The starting design is a nanobody modelled against a DUF3850 domain-containing protein from Syntrophaceae.

Target: MRHELKTDGDVFQAVLDGRKTYELRFDDRDYKIDDELLLREVKYTGEEMRNGKPLVYTGSAILVRVTHILRGPAYGLMEGWVIMSIIRAVKDSQE

Starting nanobody: EVQLVESGGGLVQPGGSLRLSCAASDYPLSLYLMGWYRQAPGKGREFVAAISRRGRTLYADSVKGRFTISRDNSKNTVYLQMNSLRAEDTAVYYCAANSGSDFYMEYWGQGTQVTVSS

This is the structural model for those sequences.
Amino acid sequence: MRHELKTDGDVFQAVLDGRKTYELRFDDRDYKIDDELLLREVKYTGEEMRNGKPLVYTGSAILVRVTHILRGPAYGLMEGWVIMSIIRAVKDSQE
Amino acid sequence: EVQLVESGGGLVQPGGSLRLSCAASDYPLSLYLMGWYRQAPGKGREFVAAISRRGRTLYADSVKGRFTISRDNSKNTVYLQMNSLRAEDTAVYYCAANSGSDFYMEYWGQGTQVTVSS
Repeated sequence: MRHELKTDGDVFQAVLDGRKTYELRFDDRDYKIDDELLLREVKYTGEEMRNGKPLVYTGSAILVRVTHILRGPAYGLMEGWVIMSIIRAVKDSQE
Repeated sequence: EVQLVESGGGLVQPGGSLRLSCAASDYPLSLYLMGWYRQAPGKGREFVAAISRRGRTLYADSVKGRFTISRDNSKNTVYLQMNSLRAEDTAVYYCAANSGSDFYMEYWGQGTQVTVSS
């Protein structure tokens, strides 16, 4: 299953740089190991959009694959939330 | 474009109850993560509650135990049952919808006023 997620610039760059190797999300999709996450970069944060900024995609995206899931409640993680370990899924001719 | 219409706001005494409704006629809300947000004068919109497409719920700490979000897909409607209302709950309440599994809310209603006052 492939899920699309919005990701703002600082977080998006951290995933691109290999510095952020996890996703912490509300589990509204019943995420599973081997699911793909298409992280689409957005111009404005969720708070900015909540306060009136429009949804604007920058055009950049990162495809990642879920390799492990920690499901709340556990370790202070609330019920209904998950932490997903991710690795980049590079598939084009350059890689 | 999803158009969301809130209703059910009004004036209520402290300790009272209200039920807000959020409906759309043109779009199946069953396809969306739905949320309620509120905005007091001079403040930004703050999160109140969300319900996933599968019925999983999330609440702000300030309303947990007092408010209940629910959905009725047969009526294409999302509800916010507000009990034990307090003066600090006074705000314009907005329904929001998002097709993603994040909290970057894509669509917003016009809001309904809730006033808790004696």

The nanobody's CDR3 lies across target K6 and reaches R29, while its CDR2 covers target F26 and the neighbouring loop. Framework residues Y37, R45 and W108 rest against target R50 in a helix. Numbering is sequential along each chain.

All structures and effects on binding here come from a prediction model's assessment of the interface, not from measurement. Each variant is compared with the baseline, the best design up to that point.

## Variant 1

Q: Binder R53 sits against like-charged target R29, R54 touches target D30, and Y104 lies between target K6 and M49, hydrogen-bonding to D8. What do R53->L, R54->K and Y104->W do?

A: They are expected to reduce affinity, so the baseline stays. The model cannot place this variant reliably, leaving the cause open.

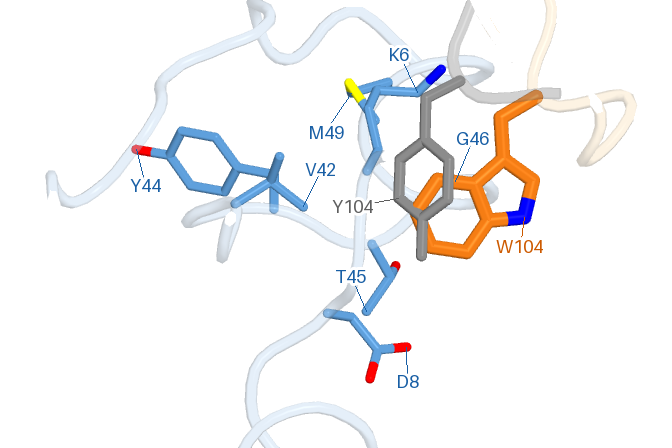
Y104->W near target K6, D8 and M49, with the old side chain gray, the new one orange and target residues blue. In every panel, a dashed line is a polar contact in that particular model; the discussion ignores those that don't recur across predictions.

## Variant 2

Q: What about R53->P, again beside target R29, with G100->T, where glycine only grazes target E4, K6 and R29?

A: The pair comes out ahead in the prediction and is kept. P53 still touches target R29, without the charge. T100 packs against target E4 and hydrogen-bonds to K6 and, through its backbone, R29. Less repulsion and a better anchored loop may both help.

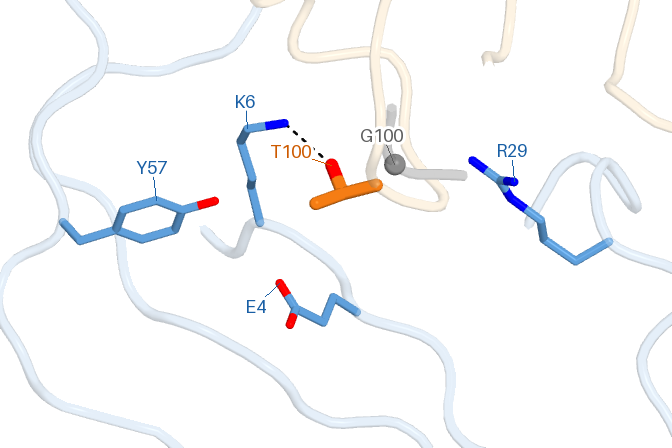
G100->T with target E4, K6 and R29.

## Variant 3

Q: Binder D102 salt-bridges target K6, F103 rests on target F26, and Y104 spans target K6 to M49. How do D102->I, F103->V and Y104->T fare?

A: They are predicted to be severely damaging and are dropped. No dependable pose emerges, but losing a charge partner and two aromatic rings plausibly strips the interface.

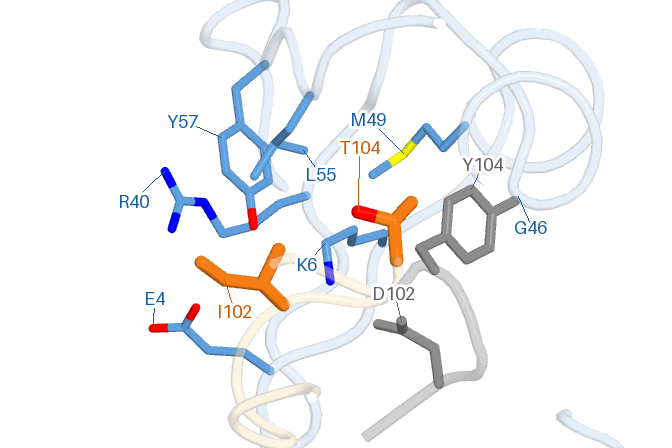
Y104->T and D102->I on the baseline pose, near target K6 and M49.

## Variant 4

Q: Binder L33 brushes target F26, while R56 lies against target F26 and G80 and hydrogen-bonds to D27's backbone. What follows from L33->Y and R56->L?

A: The modelled interaction gets much weaker, and both are discarded. Placement is uncertain, though leucine cannot make arginine's hydrogen bond and tyrosine may crowd the site.

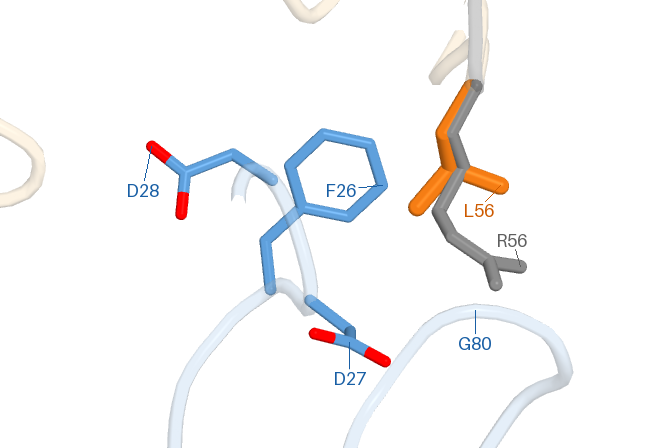
R56->L on the baseline pose, near target F26, D27 and G80.

## Variant 5

Q: Binder S99 and T100 both hydrogen-bond to target R29 through their backbones, and T100 also contacts target E4 and K6. What if they swap, with S99->T and T100->S?

A: The swap falls far behind in the prediction and is rejected. With no trustworthy pose, contacts cannot explain why moving a methyl group costs so much.

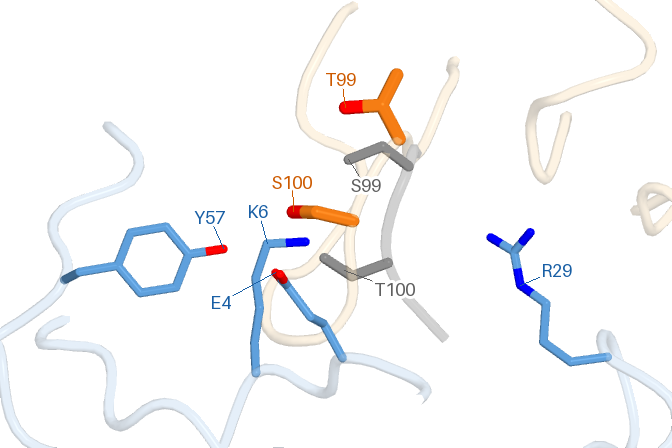
T100->S and S99->T on the baseline pose, near target E4, K6 and R29.

## Variant 6

Q: Binder N98 hydrogen-bonds to target K6, and S99 to target R29. What do N98->D and S99->R bring?

A: They are expected to enhance affinity and join the baseline. D98 salt-bridges target K6, and R99 salt-bridges target E4. Matching these neighbouring opposite charges likely outweighs binder R54's lost bridge to target D30.

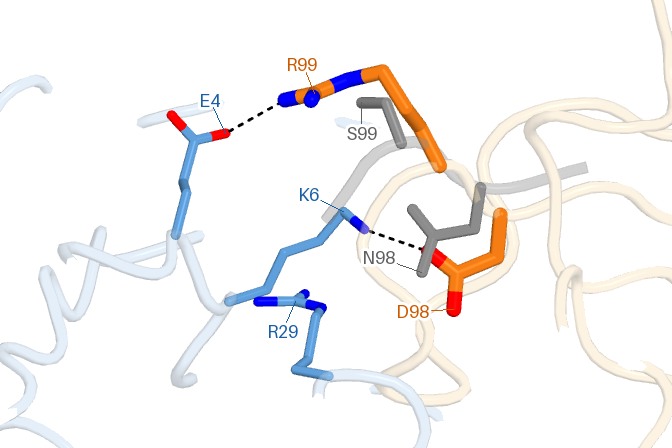
S99->R and N98->D with target E4, K6 and R29.

## Variant 7

Q: Binder S52 hydrogen-bonds to target D28, L58 touches target F26 and W81, and D98 pairs with target K6. How about S52->D, L58->F and D98->T?

A: The set is predicted to be strongly deleterious and is left behind. Its pose is unreliable, but D52 could repel target D28, and threonine cannot form a salt bridge.

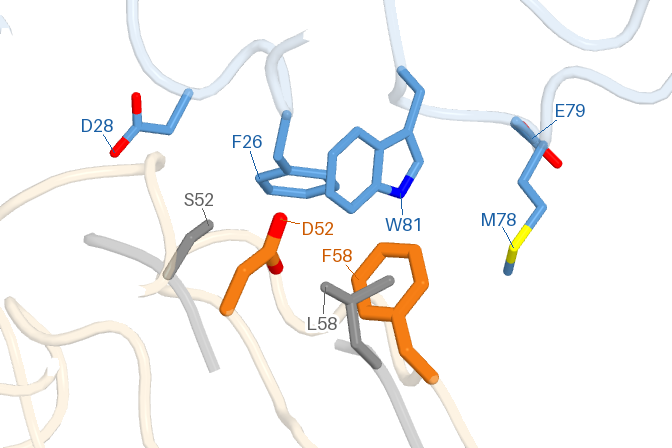
L58->F and S52->D near target F26, D28 and W81.

## Variant 8

Q: Binder S52 meets target D28, R56 leans on target F26, and R99 pairs with target E4. What happens with S52->E, R56->K and R99->I?

A: They are expected to reduce affinity sharply, so none is kept. The model finds no convincing placement. Again, an acid facing target D28 and a lost salt bridge are plausible causes.

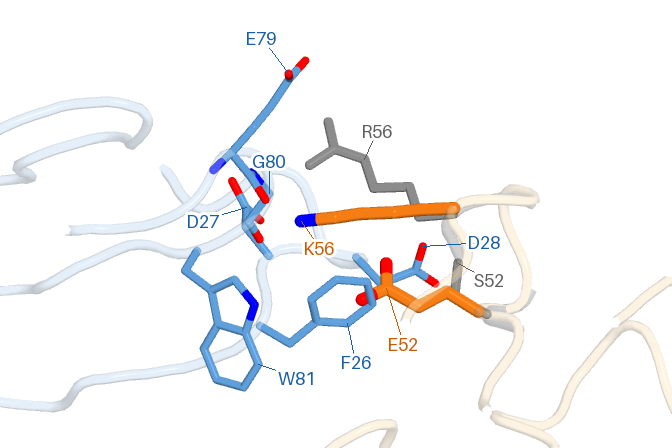
R56->K and S52->E on the baseline pose, near target F26 and D28.

## Variant 9

Q: Binder T100 contacts target E4, K6 and R29, while Y104 reaches target K6, D8, V42 and M49. What do T100->D and Y104->L do?

A: The modelled interaction gets weaker, and the baseline stands. D100 salt-bridges target K6 and R29, but binder R99 loses target E4, perhaps because the added acid upsets the local charge balance. L104 retains only target K6 and M49, and the two effects cannot be separated here.

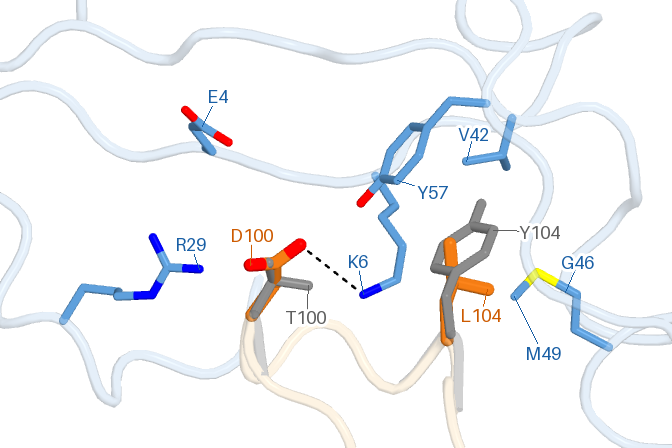
Y104->L and T100->D with target E4, K6, R29 and M49.

## Variant 10

Q: Binder S101 skims target F26, while E106 salt-bridges target K6 and touches L55. How do S101->V and E106->D fare?

A: They are predicted to be beneficial and carry forward. V101 packs against target F26, and the shorter D106 keeps both partners. The gain may come from added nonpolar contact with the salt bridge intact.

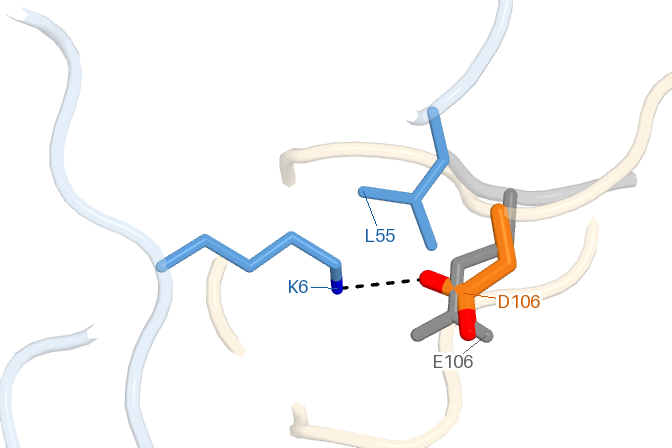
E106->D with target K6 and L55.

## Variant 11

Q: Binder L31 has no lasting target contact, and M105 only grazes target M49. What comes of L31->S and M105->I?

A: This variant comes out ahead in the prediction and becomes the baseline. S31 stays out of contact and I105 merely brushes target M49 and L55, but binder R99 gains a hydrogen bond to target Y57. The effect may be indirect, through loop shape.

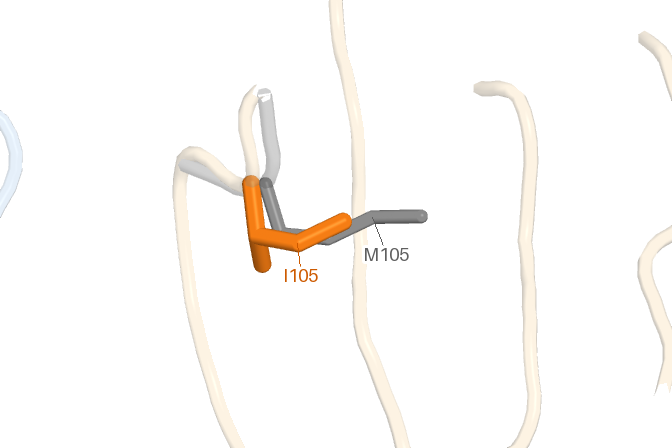
M105->I, with no target residue near enough to draw.

## Variant 12

Q: Binder V101 rests on target F26, and D106 contacts target K6 and L55. What about V101->I and D106->N?

A: They are predicted to be deleterious and are dropped. I101 additionally reaches target D28, but N106 offers target K6 only a hydrogen bond and leaves L55. Binder R99 also loses target Y57. Giving up the salt bridge is a likely cost.

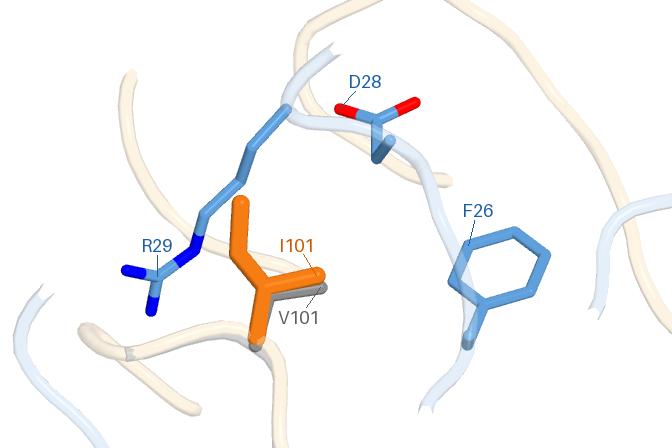
V101->I with target F26, D28 and R29.

## Variant 13

Q: Binder P53 just brushes target D28, and Y104 contacts target K6, D8 and M49. What do P53->W and Y104->L do together?

A: The modelled interaction gets far weaker, so the baseline is unchanged. No reliable pose results, although replacing rigid proline with bulky tryptophan could disturb CDR2.

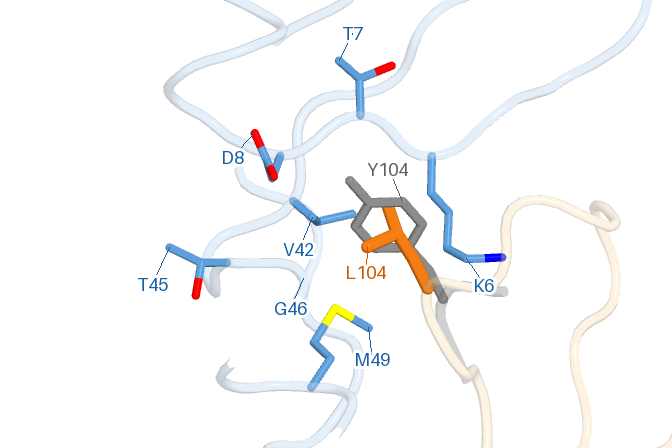
Y104->L near target K6, D8, V42 and M49.

## Variant 14

Q: With binder S52 bonded to target D28 and Y104 lying between target K6 and M49, how do S52->N and Y104->W fare?

A: They land far behind in the prediction and are discarded. The pose is uncertain, but both residues grow and may not fit. Every replacement of S52 so far has been larger and part of a losing variant.

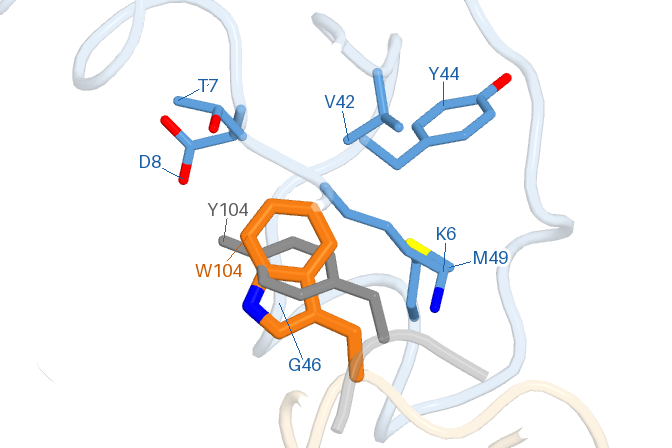
Y104->W near target K6, D8 and M49.

## Variant 15

Q: Binder L58 touches target F26, and T100 sits among target E4, K6 and R29. What follows from L58->I and T100->K?

A: The pair is predicted to be highly damaging and is rejected. There is no dependable pose, but lysine might be repelled by target K6 and R29.

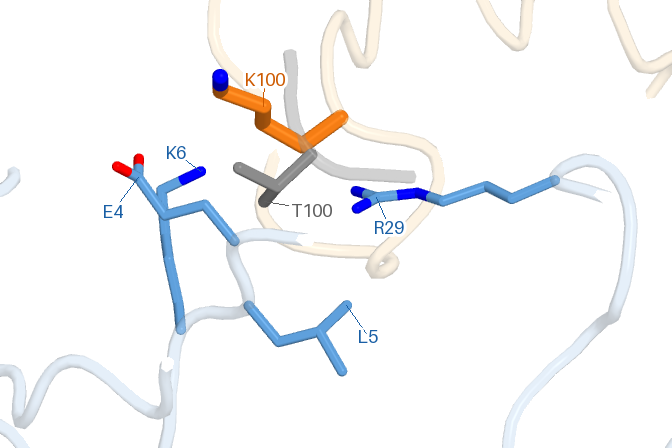
T100->K near target E4, K6 and R29.

## Variant 16

Q: Binder L29 and Y32 make no stable target contact, while Y104 touches target K6, D8, V42, G46 and M49. What about L29->V, Y32->F and Y104->L?

A: The trio is predicted to be advantageous and is kept. V29 and F32 remain out of contact, L104 holds only target K6 and M49, and binder V101 eases off target F26, so contacts do not explain the gain. Leucine can evidently serve at 104, suggesting that its earlier partners, T100->D and P53->W, contributed to those losses.

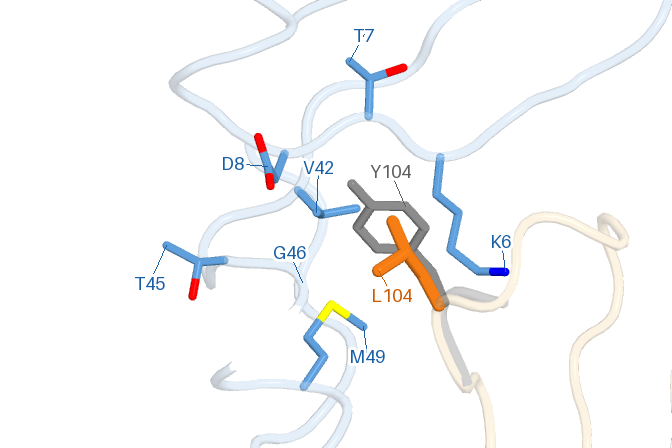
Y104->L with target K6, D8, V42 and M49.

## Variant 17

Q: Binder R54 hydrogen-bonds to target D28, D98 pairs with target K6, and V101 skims target F26. What do R54->H, D98->E and V101->T do?

A: They are expected to reduce affinity greatly and are dropped. Without a reliable pose the cause is unclear, though histidine may replace arginine poorly beside an acidic loop.

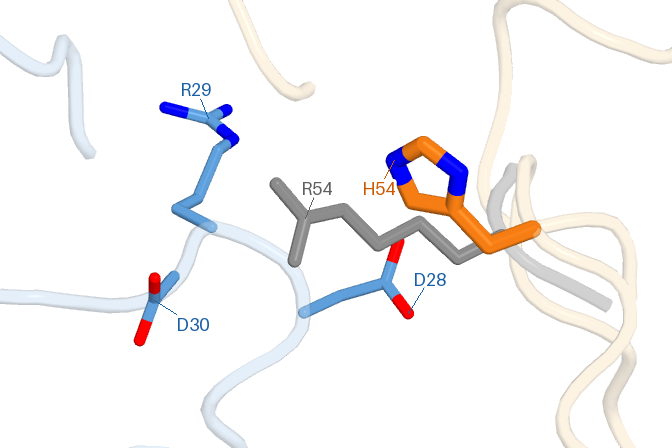
R54->H on the baseline pose, near target D28, R29 and D30.

## The resulting design

Variant 16 is the best overall, far ahead of the start in the prediction and with a confidently modelled interface. It carries L29->V, L31->S, Y32->F, R53->P, N98->D, S99->R, G100->T, S101->V, Y104->L, M105->I and E106->D.

Final nanobody: EVQLVESGGGLVQPGGSLRLSCAASDYPVSSFLMGWYRQAPGKGREFVAAISPRGRTLYADSVKGRFTISRDNSKNTVYLQMNSLRAEDTAVYYCAADRTVDFLIDYWGQGTQVTVSS

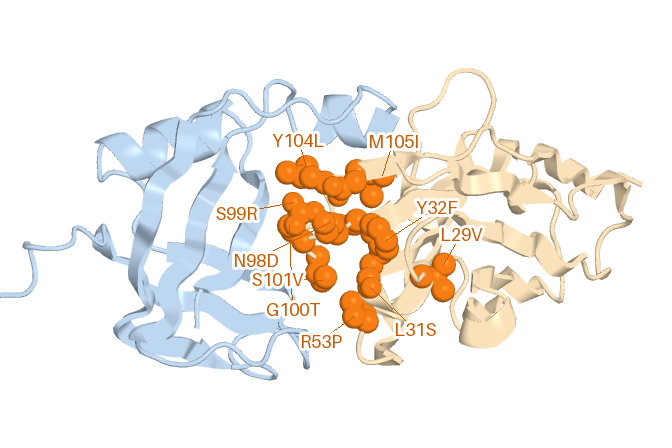
The final complex, with the target pale blue, the binder pale orange and side chains changed from the start as orange spheres.

## What this target wants

The predictions favor a CDR3 organized around target K6, with aspartates at binder positions 98, 102 and 106. Arginine at 99 pairs with target E4, and threonine at 100 fits among target E4, K6 and R29. Tyrosine or leucine at 104 covers target K6 and M49.

Binder F103, L58 and R56 supply packing against target F26. Small, polar S52 and basic R54 suit target D28, with uncharged proline between them. Framework Y37, R45 and W108 hold target R50, though they were never varied.

The predictions disfavor larger or acidic residues at binder 52, tryptophan at 53 or 104, serine or a charge at 100, and removing the salt bridges to target K6 and E4. Because mutations always came in groups, these preferences are inferences rather than isolated effects.